The target is a peptidase S24/S26A/S26B/S26C domain-containing protein from a Legionellales bacterium, or possibly one domain of it: MSDSVNEVPFLALIGNSTVNSAIEYVETSVDVSDNAFAVKAENDAFEPVISKDCTLIVEPNAELKEQSFAVIEHGGKQGIYFVKQNDAQEYIVTSNFVDNQYSKLMDESTIKGMVVQVKRLLDQ

The starting binder is a nanobody of 125 residues: QVQLVESGGGSVQAGGSLRLSCAASGSTSLILLSGWFRQAPGKEREGVAALVTLSGNTYYANSVKGRFTVSLDNAKNTVYLQMNSLKPEDTALYYCAASHYDDDGFLEPEQYDYWGQGTQVTVSA

Predicted complex (target, then binder):
Amino acid sequence: MSDSVNEVPFLALIGNSTVNSAIEYVETSVDVSDNAFAVKAENDAFEPVISKDCTLIVEPNAELKEQSFAVIEHGGKQGIYFVKQNDAQEYIVTSNFVDNQYSKLMDESTIKGMVVQVKRLLDQ
Amino acid sequence: QVQLVESGGGSVQAGGSLRLSCAASGSTSLILLSGWFRQAPGKEREGVAALVTLSGNTYYANSVKGRFTVSLDNAKNTVYLQMNSLKPEDTALYYCAASHYDDDGFLEPEQYDYWGQGTQVTVSA
């Protein structure tokens, strides 16, 4: 069992956060860097894996990998995406599990981090 | 729904090794937590090993650290438990378990939504 317990700050997805009076933290026992942060899932796009109001622990230093979720910024807005590789080993992403429409990851997009934990139970 | 089927159990002498397999089918692409549990007669089910899919972190009960290794083969949707240097006290019914969520407490049975039927491991002196 890992003995480390980290605290990571909650961040709103960029584009809708203009005022912040206090930084909230969440604990995690997975390994994360000092730059890790938490975001709240604001919809049910990825049910049943990510329910609305789940807490996602995001690691900026993690390498992009398939079968994982990433926070990706494009055009100054951030969103949660599921990442796969196509047959040509290119990364493709979708914003939901409903229509499952995948697009190639655009060169001008910025990966803010990979989701390393999905917490259903925030209250500790 | 996820279905889990364990295999690889059996009888061995103390000091021996076994590898348990847990084949998952159904909605397996989004399993974020995999675990192995065991229950000896007259005892409570206890966590043995766990693997957090997204981080790659592994966790072990103190009684098995250094002897057991959990691993995942994504291509086969199969989780393994390599058990080395087996002792009579390792005798138990071993269950694999899985969850779509990887909340903290990775060796706690309450974290797991899906369970296999178990495979018997018997270690003789």

The site centres on the target's strand from V115 to K119 and the loop residue R120 just beyond it. Around these lie the target's T28 to D31, P48 and V49, and K65 to F69. The binder's CDR3 runs along the strand, while CDR1 and CDR2 bring leucines to the greasy patches nearby. Residues are numbered sequentially along each chain, not by an antibody scheme. Every structure and outcome here is a model's prediction, plausible but untested by experiment.

The first round makes D103N in the binder's CDR3, and the design ranks better. The aspartate lies against the target's K119 and R120, with a salt bridge to R120 and hydrogen bonds to the backbone of R120 and L121. Asparagine keeps the packing and the R120 backbone bond but gives up the rest. The contacts alone don't explain the gain, though a neutral amide may be cheaper to bury than a charge. This becomes the working design.

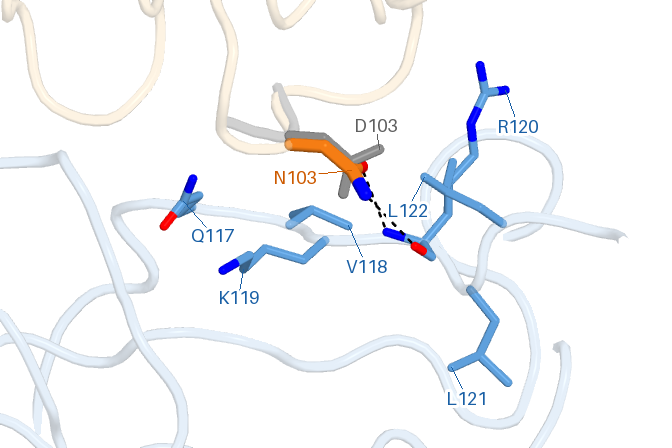
D103N beside the target's K119, R120 and L121, with the old side chain in gray, the new one in orange and target residues in blue. These views use one predicted model apiece and draw its polar contacts as dashes; the description keeps to bonds found in a majority of the models.

Next come S55G in CDR2 and N103M in CDR3, which together rank far worse. The model can no longer place the binder reliably. Glycine removes a side chain that rests on the target's V30, and methionine replaces the polar amide beside R120. Either could be responsible, and neither is kept.

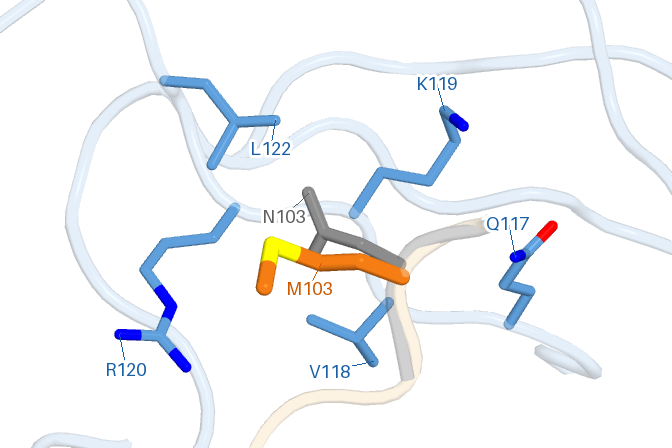
N103M with the target's Q117 to R120 and L122.

E108R, further along CDR3, is predicted to be harmless, ranking about the same. Neither glutamate nor arginine makes a lasting contact with the target, which probably explains why reversing the charge matters so little. The binder's S55 slips off the target's V30, and the working design stays as it is.

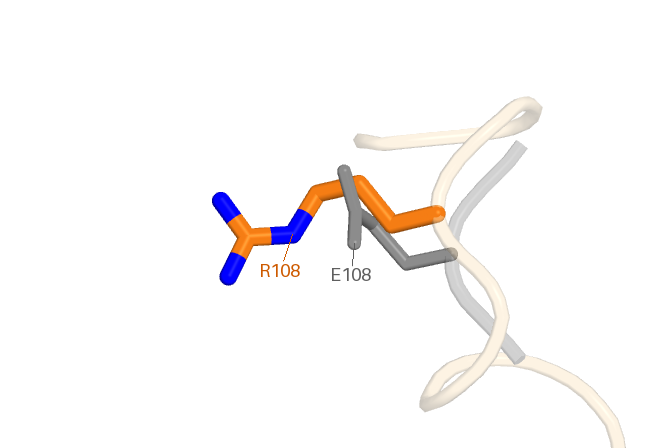
E108R, with no target residue near enough to draw.

Round four pairs E108R with T28S in the binder's CDR1, and the result ranks better. Neither position touches the target steadily, before or after. Elsewhere, the binder's S99 gains a hydrogen bond to the target's R120, and its L30 leaves the target's F97. Since E108R alone made no real difference, the gain seems to need T28S, alone or in combination, perhaps through a shift in how the loops sit. Both mutations carry forward.

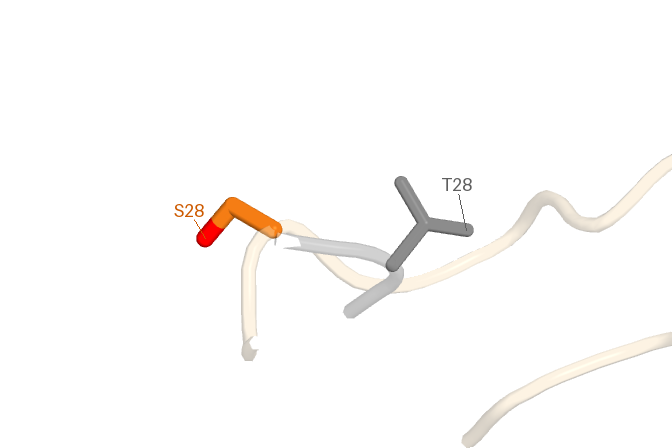
T28S, with the old binder laid onto the new pose and no target residue in drawing range.

S55Y in CDR2 with Y101I in CDR3 is predicted to be very harmful. The new tyrosine at 55 reaches the target's V30, E59, A62 and V116, where serine only grazed the two valines. But the binder's Y101 had been nestled among the target's V49, C54, V118 and R120, hydrogen bonding to P48 and S51, and isoleucine keeps only the R120 contact. The binder's N57 also loses the target's D31, and its S99 loses R120. Removing the ring and hydroxyl at 101 is a plausible cause, though bulk at 55 may contribute. The pair is dropped.

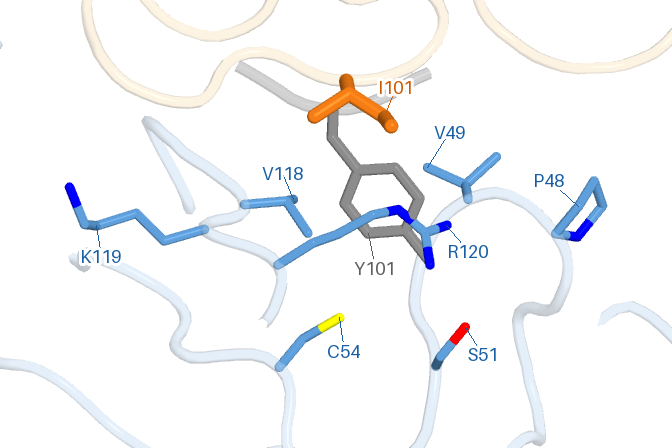
Y101I among the target's P48, V49, S51, C54, V118 and R120.

The binder ranks far worse with S29D in CDR1 and L54M in CDR2. Position 29 moves from the target's P48 to Q67. Leucine 54 had sat against the target's S68, V115 and V116 with a backbone hydrogen bond to K65, and methionine retains only V116. The binder's L30 and L32 also lose the target's F69 and V49. New contacts appear with the target's F97, R120 and L122, but they apparently cannot make up for the disturbed hydrophobic fit.

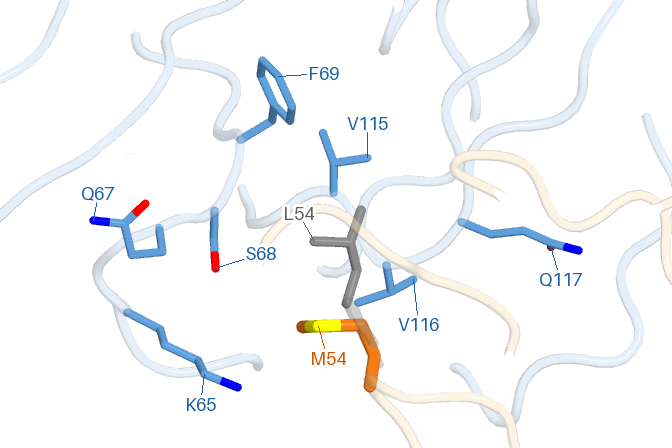
L54M near the target's K65, S68, V115 and V116.

Round seven tries D102K and D104E, both in CDR3, and ranks far worse, with no trustworthy pose. In the working design, D102 pairs its backbone with the target's V118 and bonds to Q117. The binder's D104 hydrogen bonds to the target's S29 and Q117 and forms a salt bridge with K119. Lysine brings a long, positive side chain to an already basic stretch, while glutamate's extra carbon could put its charge out of register. The two effects can't be separated here.

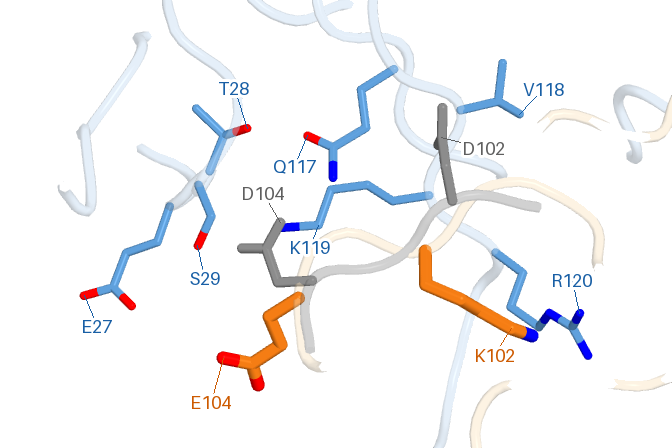
D102K and D104E laid onto the earlier design's pose, near the target's T28, S29 and Q117 to R120.

N103D puts the original CDR3 aspartate back, and it ranks worse. It keeps the contact with the target's K119 and the bond to the R120 backbone, but this time forms no salt bridge. The binder's S99 and D113 both lose their links to R120, although its S55 settles against the target's V116. Asparagine has now beaten aspartate in two backgrounds, and it stays.

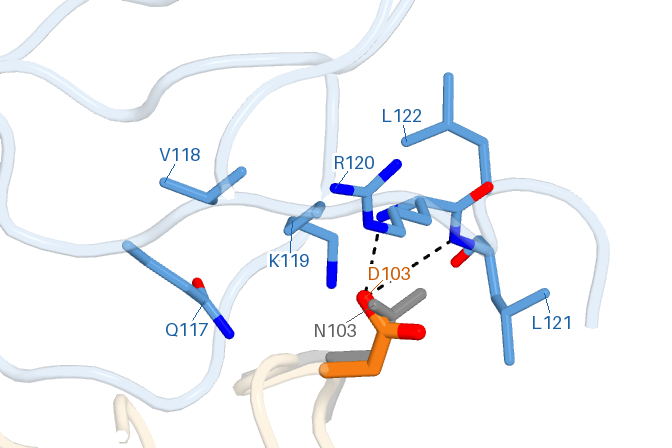
N103D alongside the target's K119, R120 and L121.

With L30R in CDR1 and N103R in CDR3, the ranking falls steeply and the binder's position becomes uncertain. Leucine 30 had been tucked against the target's V49, F69 and F82, a poor home for a charge. An arginine at 103 would face the target's K119 and R120, inviting repulsion. Both are reasonable suspects.

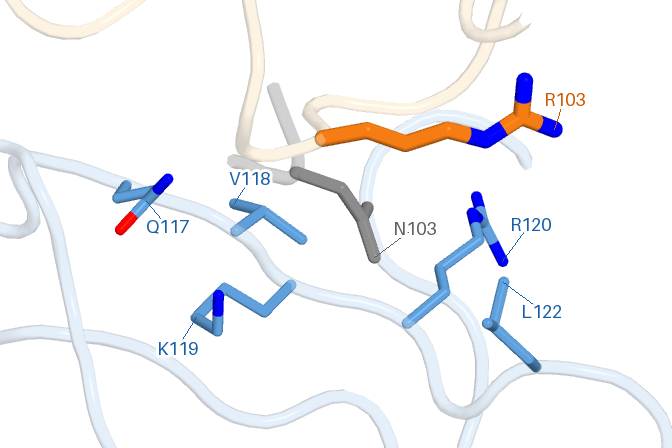
N103R next to the target's Q117 to R120 and L122.

Round ten combines L54V in CDR2 with F106L in CDR3 and is predicted to be very harmful. The model finds no dependable placement. Both swaps stay hydrophobic but shrink the side chain: valine may fall short of the target's S68, V115 and V116, and leucine lacks the ring that rested on the target's S29. Keeping the chemical class evidently does not guarantee keeping the fit.

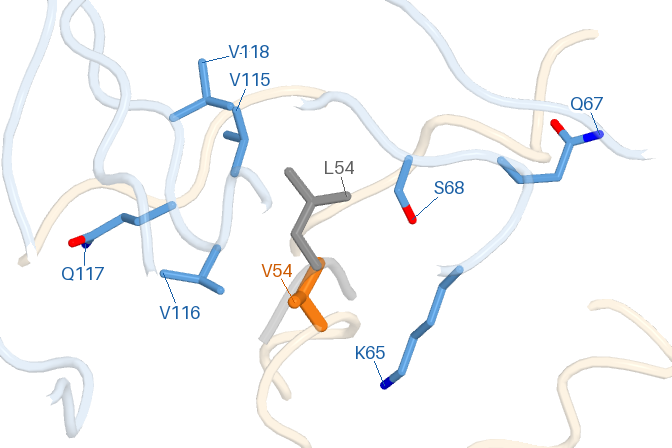
L54V with the target's K65, S68, V115 and V116.

S55R in CDR2 and S99H in CDR3 rank far worse as a pair, leaving the complex poorly defined. Serine 55 only brushes the target's V30 and V116, and serine 99 hydrogen bonds to the target's R120. Larger replacements may crowd either spot, and arginine is an awkward neighbour for valines.

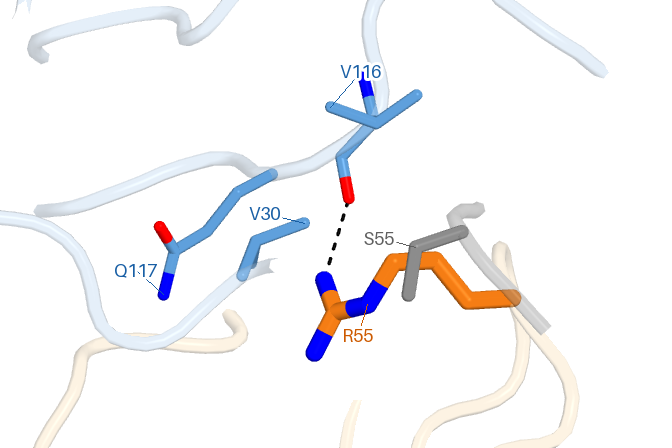
S55R by the target's V30, V116 and Q117.

Round twelve introduces D102S and D113Q in CDR3, and they are predicted to be helpful. Serine 102 has less side-chain contact than aspartate but preserves the hydrogen bonds to the target's Q117 and V118, including the backbone pairing. Glutamine 113 gives up the salt bridge to the target's R120. The binder's S55 gains contact with the target's V116, while its S99 and Y101 lose hydrogen bonds to R120 and S51. These contacts offer no clear reason for the gain, and neither mutation can claim it alone. Both join the working design, now with less negative charge in CDR3.

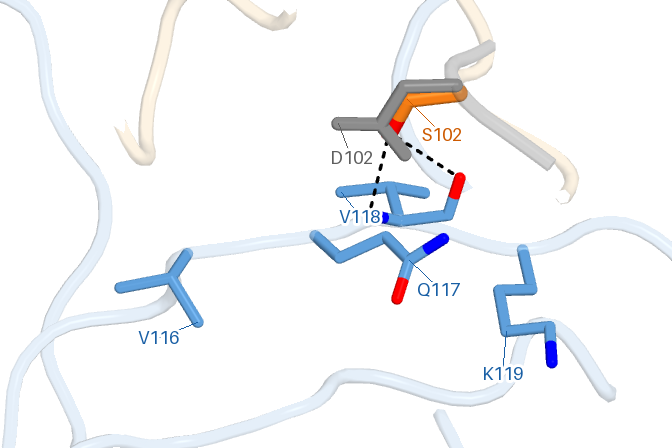
D102S against the target's V116 to K119.

H100N with N103D, both in CDR3, ranks worse. Histidine 100 leans on the target's P48, whereas asparagine only skims V49. Aspartate 103 recovers its salt bridge to the target's R120 and its bond to the L121 backbone, and the binder's Y101 bonds to the target's S51 again. The added polar contacts don't rescue the design. That fits the earlier results at 103, though the lost histidine may share the blame.

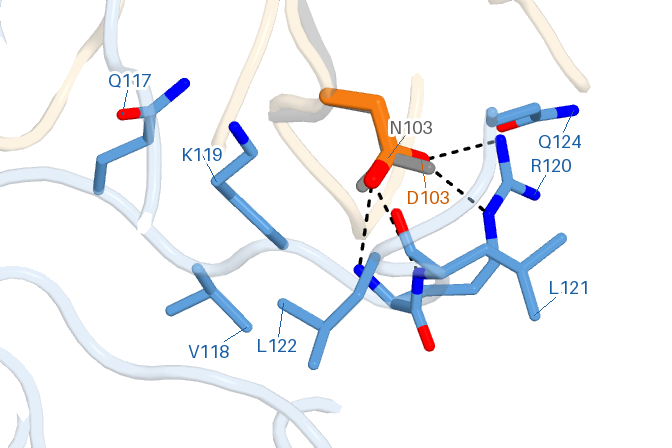
N103D with the target's K119, R120, L121 and L122.

A large drop in rank follows L54Y in CDR2 and S102H in CDR3. The model cannot settle on a pose. Tyrosine may be too big for the leucine's place beside the target's V115 and V116, and histidine could obstruct the close backbone pairing with V118.

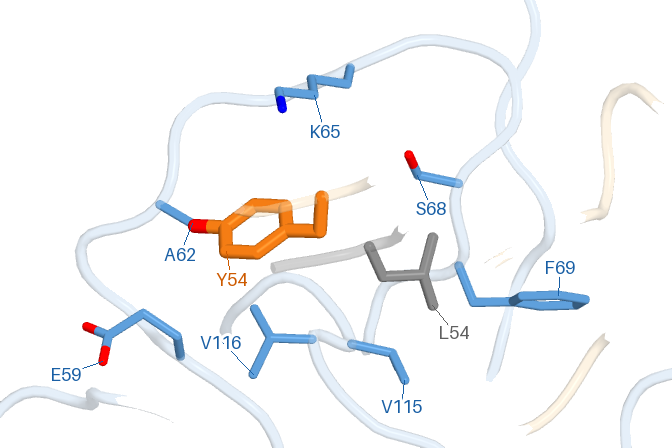
L54Y near the target's K65, S68, F69, V115 and V116.

Round fifteen makes T53R in CDR2 and D104W in CDR3, and ranks far worse. Again there is no reliable placement. Threonine 53 makes only glancing contact with the target's K65, so arginine would bring like charges together. Tryptophan cannot reproduce the aspartate's salt bridge to the target's K119 and is probably too bulky for the polar niche between S29 and Q117.

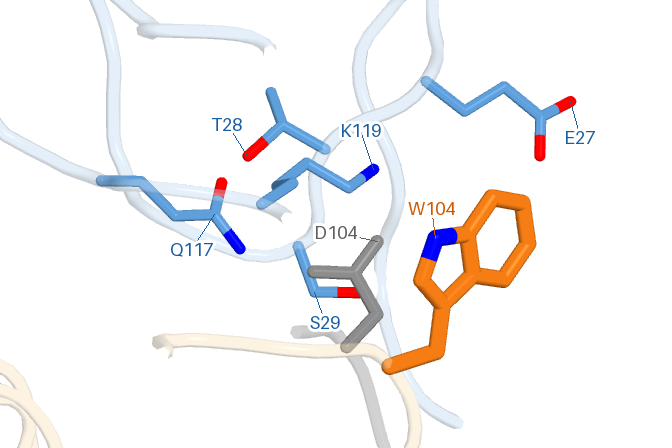
D104W laid onto the earlier design's pose, near the target's T28, S29, Q117 and K119.

L30R in CDR1 together with N57R in CDR2 is predicted to be very harmful, and the binding mode is left unresolved. Arginine again displaces the leucine that rests on the target's F69 and F82. At 57 it might seem a good partner for the target's D31, but asparagine already hydrogen bonds to both that residue's side chain and its backbone, a geometry a longer residue may not match.

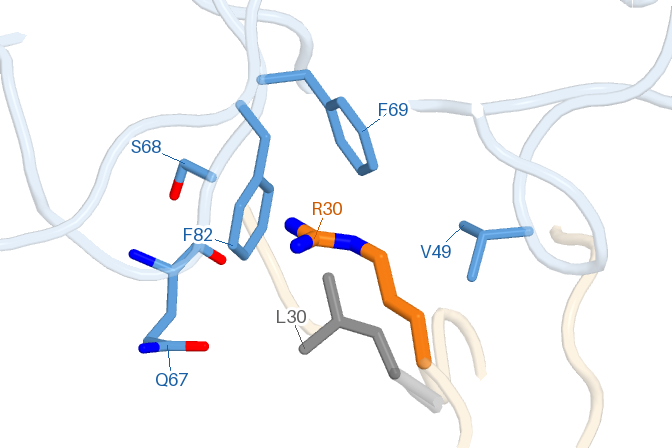
L30R laid onto the earlier design's pose, by the target's V49, F69 and F82.

The best design overall comes from round twelve and carries T28S, D102S, D103N, E108R and D113Q. It ranks far better than the start, and its predicted interface is confident: QVQLVESGGGSVQAGGSLRLSCAASGSSSLILLSGWFRQAPGKEREGVAALVTLSGNTYYANSVKGRFTVSLDNAKNTVYLQMNSLKPEDTALYYCAASHYSNDGFLRPEQYQYWGQGTQVTVSA

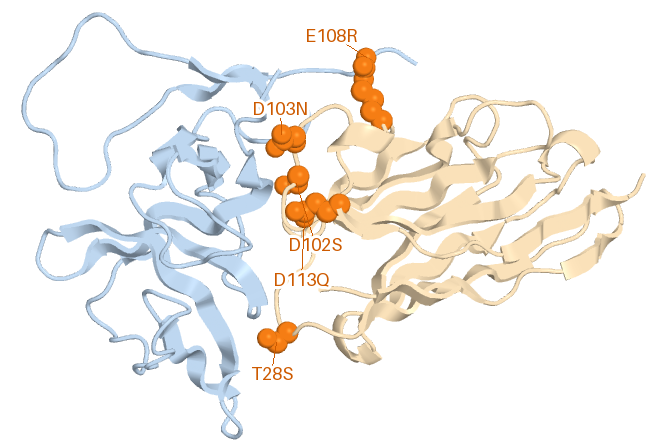
The whole final complex, with the target in pale blue, the binder in pale orange and side chains that differ from the start as orange spheres.

For this target, the predictions favor a CDR3 that pairs backbone to backbone with V118 and presents short polar side chains along the strand. That means serine at binder position 102, asparagine rather than aspartate at 103, and aspartate at 104 to meet the target's S29, Q117 and K119. Salt bridges to the target's R120 appear dispensable. The binder's Y101 and H100 are worth keeping, against the target's R120 and P48.

Around that core, the predictions favor leucines at binder positions 30, 32 and 54, covering the target's F69 and F82, V49 and V118, and V115 and V116 respectively. The binder's small S55, its N57 and its F106 complete the interface around the target's V30 and D31. They disfavor resizing L54 or D104, adding bulk at 55 or 102, and placing positive charges on the hydrophobic patches or beside the target's K65, K119 and R120. Those cautions all come from paired mutations, so they are less certain than the preference for asparagine at 103, which was tested on its own.